# Editing a nanobody against a Burkholderia HD domain-containing protein

The target is an HD domain-containing protein from Burkholderia: MAHNRRRFAKEVDMDQLVEKARAFAHAARAGSICKYTGRDMVSRHADIANTLAVHRASPEVVAAGWLLDIHTDTGVPLGMIEHFFGPSVAMLVRDASHYGYENMSTANRAERMAIERERIADVCEEGHGDAVRTLKLAYLIVMTRLIVTCDARFAHTYMREVRRVLGLLVGGHSGLFLLLATQVENYFRTPVPDDSASGAPLANVGMLGSPGKYIQIVDTPVSPLSWH

The starting binder is a 117-residue nanobody (VHH): EVQLVESGGGLVQPGRSLTLSCAASGFAVSAYIMGWYRQAPGKQRELVAAILGGLTYYADSVKGRFTISRDNAKNSIYLQMNSLRPEDTALYYCAAIDRSKKGRRYWGQGTQVTVSS

Modelled complex:
């Protein structure tokens, strides 16, 4: 009886953590729209958090999934995140979110993705690295689905970048790793549609190339051996 | 255009209290992350307190002594500073953070708070 009460209270506290993260994300992202779906940007983070929850990630990892990129997208200070969610969630959000690259306005996409892969490799060597990998896996699973469905012209570039990051994520949640690896394998095994049938214009690749506000790619090194 | 005007700074003795005010125009304070930053001489500007919706944040150095509040009808925010210490001496800035512009920050001119005997 005492064990059940403690377990029940602990589960309620952890449910409150995730619910607080959901409410915070809705407040901070109010009015922001996903360019791929036309829906509220926060719906993307709901999908990330749900992916994590279905695969039984810890409540702290699920909460961090709600909060991914929030400090770089909206200006919410990391100290505010730490205040409401504790240092573990704040550290996960800091390390699993995309780095702000304002001083890299002259760097092309490939250069930005390579720098991001180096950053991710570094943070994944720390004690919370497996949780960071798990967050990145859930993010990429959601984003590959959106981009492959909604933007076929960018999808090839994006999926190549995902393939490059995949090796860094091996230590993450094994079920999520298998899901993402399968998505990547299936994409590159599928024949490319005839361009004459697509009809989609390539105009505004720069607009798609600036989805850093709404889409940022977490890259891998080509392999751990190539770091050196 | 976005404007922020701080007032209420001054010279006070340690242990005393001050209330800073920030009147905003060109936007609704309820729509932005509103905050107070401070910068002591030779130091970097640091966040002291912030408010987003009904949520408030305080730096550890001021927690329990400072209170941020918002009055939507007056389009203003306030910082109640109690139990002031010499290390609270700084130029205090009102800030508005535009969530729709990657956290673009707008600053007031600042109001000086000096705590000394």
């Amino acid at each position: 009886m005492a064990h059940n009460r403690r377990r029940f209270a602990k589960e309620v506290d952890m449910d409150q953590l995730v619910e607080k993260a959901r409410a915070f994300a809705h407040a901070a992202r109010a009015g922001s729209i996903c360019k791929y779906t036309g829906r509220d940007m926060v719906s993307r983070h709901a999908d990330i958090a749900n992916t994590l929850a279905v695969h039984r990630a810890s409540p702290e990892v699920v909460a961090a999934g709600w909060l991914l990129d929030i400090h770089t997208d909206t200006g919410v200070p990391l100290g505010m995140i730490e205040h409401f969610f504790g240092p573990s969630v704040a550290m996960l959000v800091r390390d699993a979110s995309h780095y702000g690259y304002e001083n890299m306005s002259t760097a092309n996409r490939a250069e930005r993705m390579a720098i991001e892969r180096e950053r991710i490799a570094d943070v994944c060597e720390e004690g919370h690295g497996d949780a960071v990998r798990t967050l990145k896996l859930a993010y990429l699973i959601v984003m590959t689905r959106l981009i492959v469905t909604c933007d076929a012209r960018f999808a090839h570039t994006y999926m190549r970048e995902v393939r490059r990051v995949l090796g860094l994520l091996v230590g993450g949640h094994s079920g999520l790793f298998l899901l993402l690896a399968t998505q990547v394998e299936n994409y590159f095994r599928t024949p490319v549609p005839d361009d004459s049938a697509s009809g989609a214009p390539l105009a505004n690749v720069g607009m798609l190339g600036s989805p850093g506000k709404y889409i940022q790619i977490v890259d891998t090194p080509v392999s751990p051996l190539s770091w050196h | 255009e976005v404007q922020l005007v701080e007032s209420g700074g001054g010279l006070v003795q340690p242990g005393r209290s001050l209330t800073l005010s920030c009147a905003a125009s060109g936007f609704a304070v309820s729509a932005y992350i509103m905050g107070w930053y401070r910068q002591a001489p030779g130091k970097q500007r640091e966040l002291v307190a912030a408010i987003l919706g009904g949520l408030t944040y305080y730096a550890d150095s001021v927690k329990g002594r400072f209170t941020i509040s918002r009055d939507n009808a007056k389009n203003s925010i306030y910082l109640q500073m109690n139990s002031l210490r010499p290390e609270d001496t700084a130029l205090y800035y009102c800030a508005a953070i535009d969530r729709s512009k990657k956290g673009r920050r707008y600053w007031g001119q600042g109001t000086q708070v000096t705590v000394s005997s």

The site spans two largely helical stretches of the target, Phe24 to Ala28 and Thr74 to His83. From the binder's CDR2 loop, Leu52, Leu55 and Tyr57 cover a mostly nonpolar patch formed by target Phe24, Ala28, Met80 and His83. Ile33 in CDR1 rests on target Val76. In CDR3, Ile97 and Arg105 meet target Gly75, while Arg99 bridges the two stretches.

Everything said here about structure and binding comes from computed predictions rather than measurements. Residues are numbered sequentially along each chain, without an antibody numbering scheme. Each candidate is made by editing the running best, initially the starting binder.

## 1. Tyr57 to Val and Gly103 to Arg

This candidate changes Tyr57 to Val and Gly103 to Arg, and predicted affinity worsens. Tyr57 lies against target Met80 and His83, while Gly103 in CDR3 grazes target Thr74 and Gly75. The variant cannot be placed reliably on the target, so its contacts are unknown. Valine may cover too little surface, or arginine may crowd the interface. Neither edit is kept.

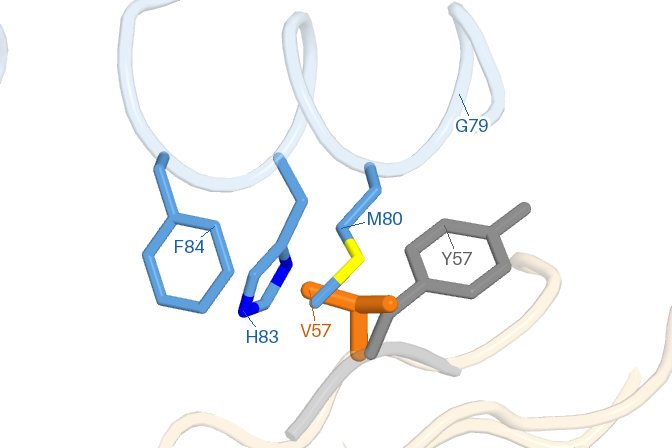
Tyr57 to Val, overlaid on the earlier pose, with the old side chain gray, the new one orange, and target Gly79, Met80, His83 and Phe84 blue. Here and below, any dashes link polar atoms that lie close in one sampled model; only those that persist from model to model count as bonds in the text.

## 2. Ile33 to Phe, Arg99 to Phe and Gly103 to Thr

Changing Ile33 to Phe, Arg99 to Phe and Gly103 to Thr is predicted to weaken binding relative to the running best. Arg99 donates hydrogen bonds to the backbone of target Ala27 and Ala28, which a phenylalanine side chain cannot do. Added bulk at positions 33 and 103 might also fit poorly beside target Thr74 to Val76. No dependable binding geometry emerges to separate these possibilities, and the edits are dropped.

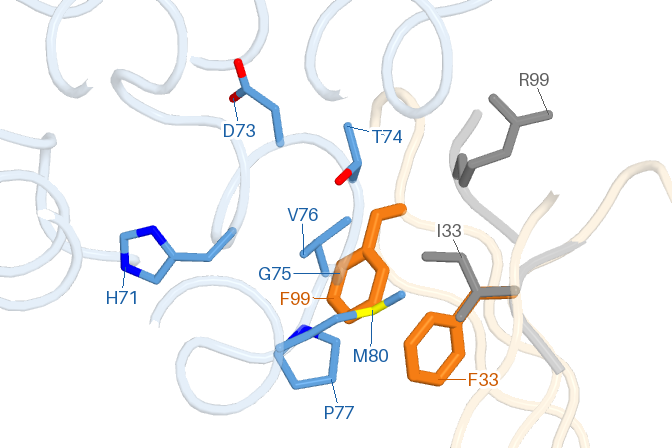
Arg99 to Phe and Ile33 to Phe, overlaid on the earlier pose, near target Asp73 to Pro77.

## 3. Tyr58 to Leu and Arg99 to Lys

Between the running best and the candidate with Tyr58 to Leu and Arg99 to Lys, the predicted advantage goes to the candidate. Lys99 keeps arginine's packing against target Ala28 and Thr74 and its hydrogen bond to the Ala27 backbone, but loses the bond to Ala28. In CDR2, Leu58 brushes target His83, where tyrosine had no consistent contact. These small differences do not clearly explain the gain. Both edits are carried forward.

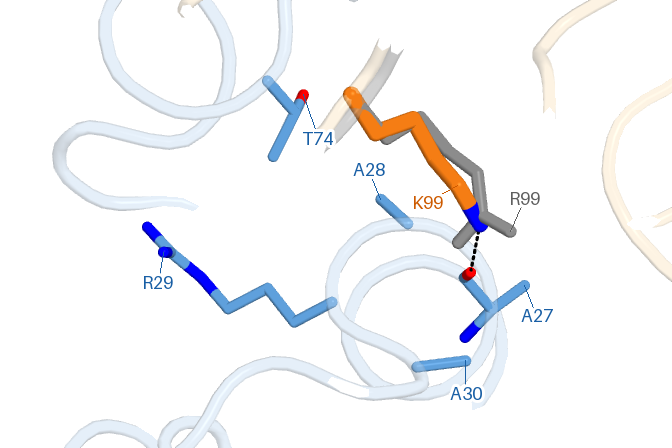
Arg99 to Lys beside target Ala27 to Ala30 and Thr74.

## 4. Ala28 to Thr, Gly53 to Asn and Arg105 to Lys

With the binder edits Ala28 to Thr, Gly53 to Asn and Arg105 to Lys, computed affinity comes out ahead of the running best. Position 28 in CDR1 has no lasting contact before or after. Asn53 gives CDR2 a new contact with target Ala27, and binder Tyr57 now also reaches target Gly79. Lys105 gives up arginine's hydrogen bond to the target Gly75 backbone. The added packing may outweigh that loss, though no single edit can be credited. All three are kept.

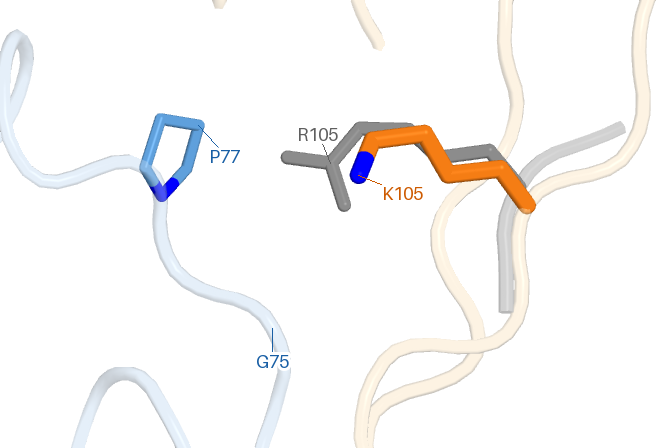
Arg105 to Lys with target Gly75 and Pro77.

## 5. Leu55 to Pro and Leu58 to Phe

The edits here are Leu55 to Pro and Leu58 to Phe, and modelled affinity falls sharply. In the running best, Leu55 sits against target Phe24 and Phe84, while Leu58 only skims target His83. The variant has no convincing placement. Proline could withdraw packing from the aromatic pair and distort CDR2, although the larger residue at 58 may contribute. Both edits are discarded.

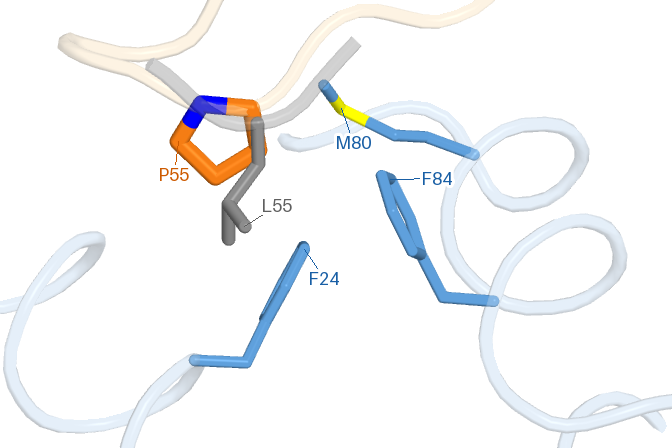
Leu55 to Pro with target Phe24, Met80 and Phe84.

## 6. Leu52 to Ile

Leu52 to Ile is expected to make the nanobody bind far more weakly than the running best. Leu52 nestles among target Phe24, Ala27 and Ala28, whereas the isoleucine variant cannot be positioned with confidence. The two side chains are equally large and both nonpolar, but isoleucine branches closer to the backbone. Shape therefore seems to matter here as well as hydrophobicity. Leu52 stays.

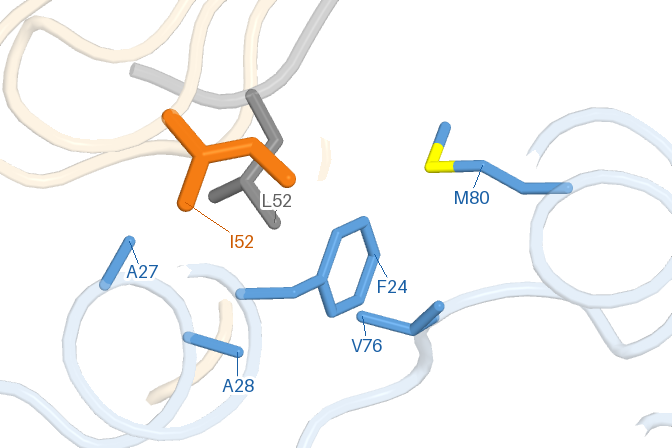
Leu52 to Ile with target Phe24, Ala27, Ala28, Val76 and Met80.

## 7. Leu55 to Tyr

Comparing Leu55 to Tyr with the running best gives a large predicted advantage to the variant. Tyr55 retains leucine's contacts with target Phe24 and Phe84, adds packing on Ala27 and hydrogen-bonds to the Phe24 backbone. Binder Leu52 loses its own contact with target Ala27. Tyrosine probably suits this spot because it offers a ring to aromatic neighbors and a hydroxyl to nearby polar backbone. The edit is carried forward.

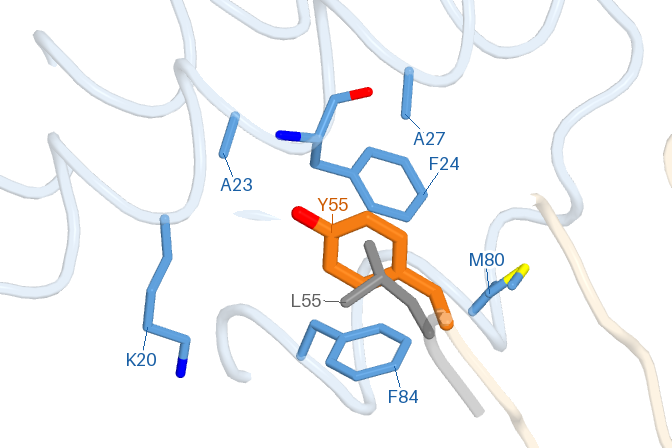
Leu55 to Tyr with target Lys20, Ala23, Phe24, Ala27, Met80 and Phe84.

## 8. Tyr57 to Gln

The computed affinity of the Tyr57 to Gln variant comes out behind the running best. Glutamine touches the same target residues as tyrosine, Gly79, Met80 and His83, so the contacts alone do not explain the loss. A flexible polar chain plausibly covers this surface less well than a rigid ring. Tyr57 is retained.

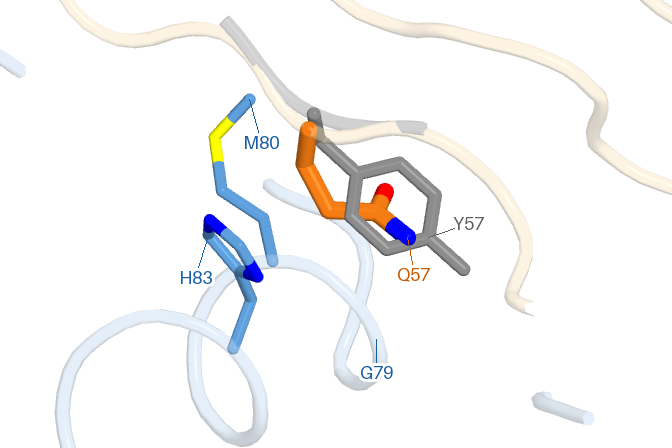
Tyr57 to Gln, with the old binder overlaid on the new pose, beside target Gly79, Met80 and His83.

## 9. Ile33 to Arg and Lys102 to Ser

This candidate combines Ile33 to Arg with Lys102 to Ser, and predicted affinity worsens greatly. Ile33 makes a nonpolar contact with target Val76, and Lys102 in CDR3 lightly touches target Thr72 to Gly75. The variant's binding geometry is uncertain. Placing a charge against valine is a plausible cost, but losing the lysine could matter too. Neither edit is adopted.

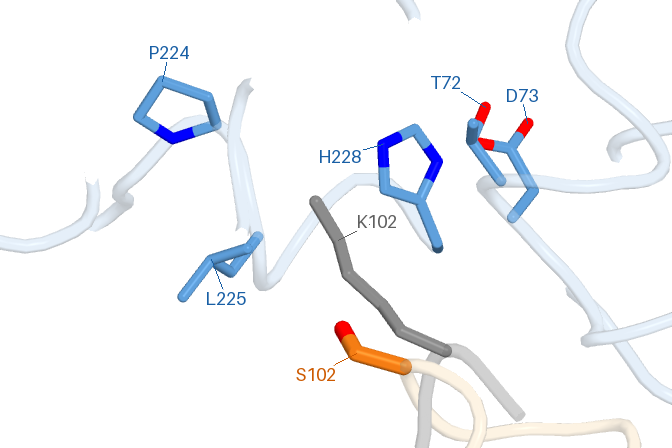
Lys102 to Ser, overlaid on the earlier pose, with target Thr72, Asp73, Pro224, Leu225 and His228.

## 10. Ala50 to Val, Tyr55 to Ile and Tyr57 to Leu

Together, Ala50 to Val, Tyr55 to Ile and Tyr57 to Leu are predicted to leave binding much weaker than in the running best. The edits remove both tyrosine rings from the target patch around Phe24 and Met80, along with the hydroxyl at 55. They also enlarge Ala50, which just reaches target Met80. No reliable complex emerges, so lost aromatic packing is only a plausible explanation. All three are dropped.

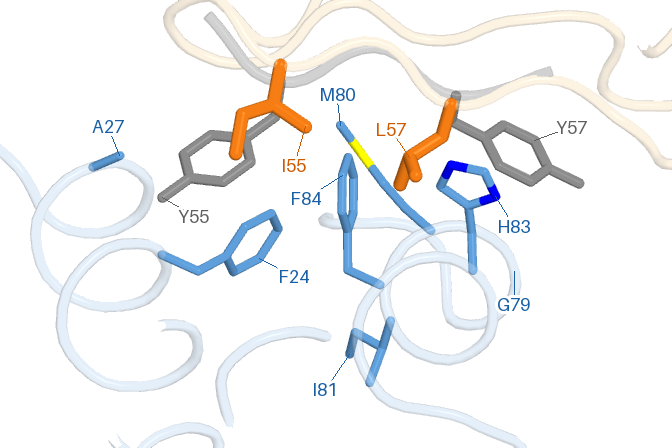
Tyr55 to Ile and Tyr57 to Leu, overlaid on the earlier pose, near target Phe24, Ala27, Met80, His83 and Phe84.

## 11. Ile51 to Pro

Between Ile51 to Pro and the running best, the modelled advantage lies heavily with the running best. Ile51 makes only glancing contact with target Met80, yet the variant finds no well-defined position on the target. Proline restricts the backbone and lacks an amide hydrogen, so it may disturb the structure supporting binder Leu52 and the rest of CDR2. Ile51 stays.

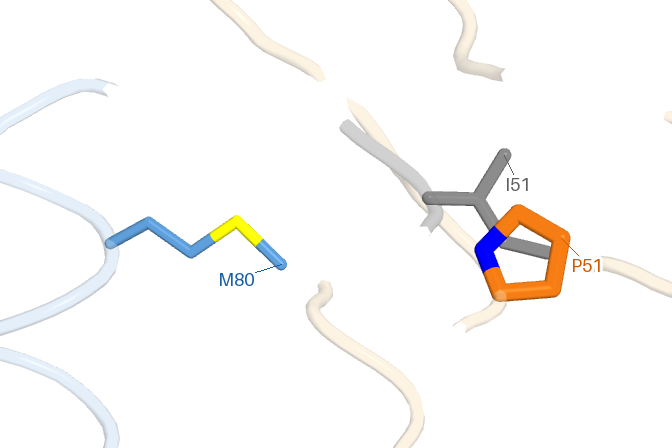
Ile51 to Pro with target Met80.

## 12. Leu52 to Met, Ile97 to Asn and Lys99 to Ser

With Leu52 to Met, Ile97 to Asn and Lys99 to Ser, predicted affinity trails the running best. Met52 keeps target Phe24 and Ala28 and adds Ala27, while Asn97 still meets target Gly75. Ser99 stays against target Thr74 and forms a backbone hydrogen bond to Ser32, but loses lysine's bond to target Ala27 and packing on Ala28.

Elsewhere, binder Ile33 gains target Thr74, and binder Gly103 bonds backbone to backbone with target Asp73. New contacts thus need not mean a better prediction. Shortening residue 99 or making 97 polar may cost more than they return. The edits are not kept.

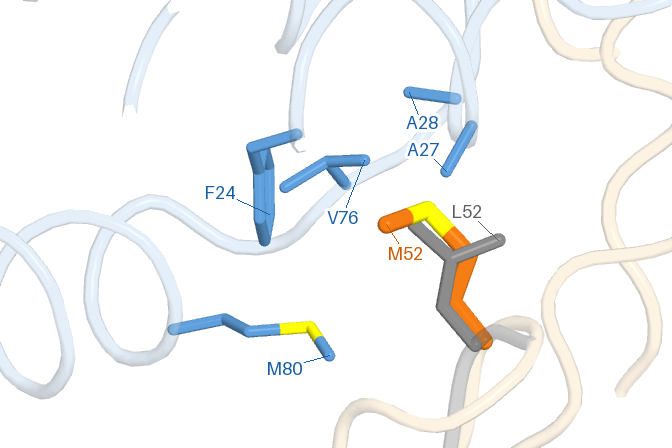
Leu52 to Met with target Phe24, Ala27, Ala28, Val76 and Met80.

## 13. Tyr57 to Ile

The edit is Tyr57 to Ile, and computed affinity drops steeply. Like glutamine, isoleucine still meets target Gly79, Met80 and His83, so no lost partner accounts for the result. With both polar and aliphatic replacements falling short, the likely preference is for tyrosine's reach and flat face, which a short, branched side chain imitates especially poorly. Tyr57 remains.

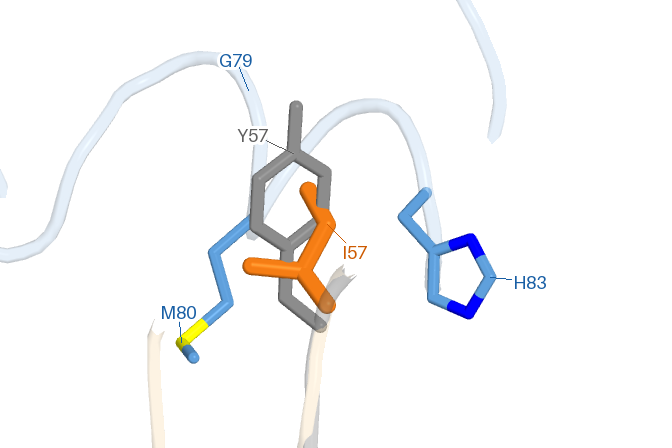
Tyr57 to Ile with target Gly79, Met80 and His83.

## 14. Ser100 to Leu

Ser100 to Leu is predicted to make binding tighter than in the running best. Serine has no stable contact, whereas leucine reaches from CDR3 to the target loop at Gly31 and Ser32. Nearby, binder Lys99 gains a hydrogen bond to the target Ala30 backbone, and binder Lys102 forms a salt bridge with target Glu102. The larger nonpolar side chain may both extend the interface and settle its neighbors. The edit is kept.

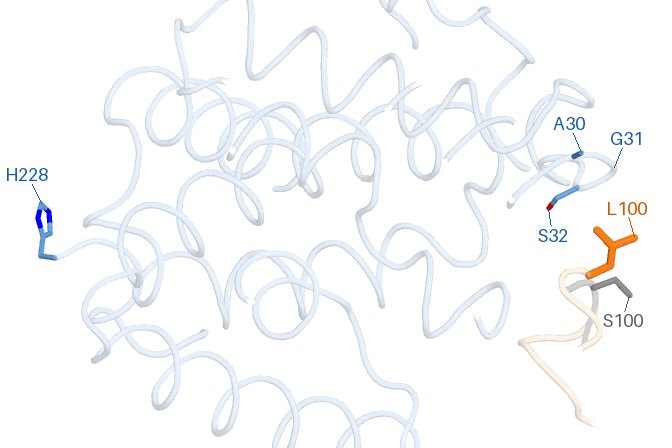
Ser100 to Leu with target Ala30, Gly31, Ser32 and His228.

## The resulting design

Candidate 14 is the best overall, with predicted binding far stronger than at the start. It carries Ala28 to Thr, Gly53 to Asn, Leu55 to Tyr, Tyr58 to Leu, Arg99 to Lys, Ser100 to Leu and Arg105 to Lys, and its interface is modelled with confidence.

Its sequence is: EVQLVESGGGLVQPGRSLTLSCAASGFTVSAYIMGWYRQAPGKQRELVAAILNGYTYLADSVKGRFTISRDNAKNSIYLQMNSLRPEDTALYYCAAIDKLKKGRKYWGQGTQVTVSS

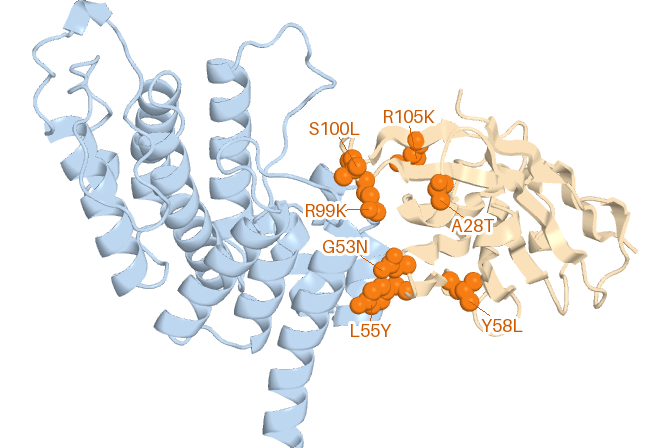
The final complex, with the target pale blue, the binder pale orange and side chains that differ from the start as orange spheres.

## What this target wants from a binder

In CDR2, the predictions favor Leu52 against target Phe24 and Ala28, accompanied by two aromatic residues. Tyr55 packs against target Phe24, Ala27 and Phe84 and bonds to the backbone, while Tyr57 covers target Gly79, Met80 and His83.

In CDR3, they favor leucine at 100 against target Gly31 and Ser32. Long, positively charged side chains appear to suit position 99, which bonds to target backbone, and position 102, which pairs with target Glu102, although neither is edited alone. Binder Ile97, Ile33 and framework Leu47 add nonpolar packing on target Gly75, Val76 and Pro77, respectively.

The predictions disfavor proline at binder position 51, isoleucine at 52, and glutamine or isoleucine at 57. Combined edits argue less directly against proline or isoleucine at 55, phenylalanine or arginine at 33, and phenylalanine or serine at 99.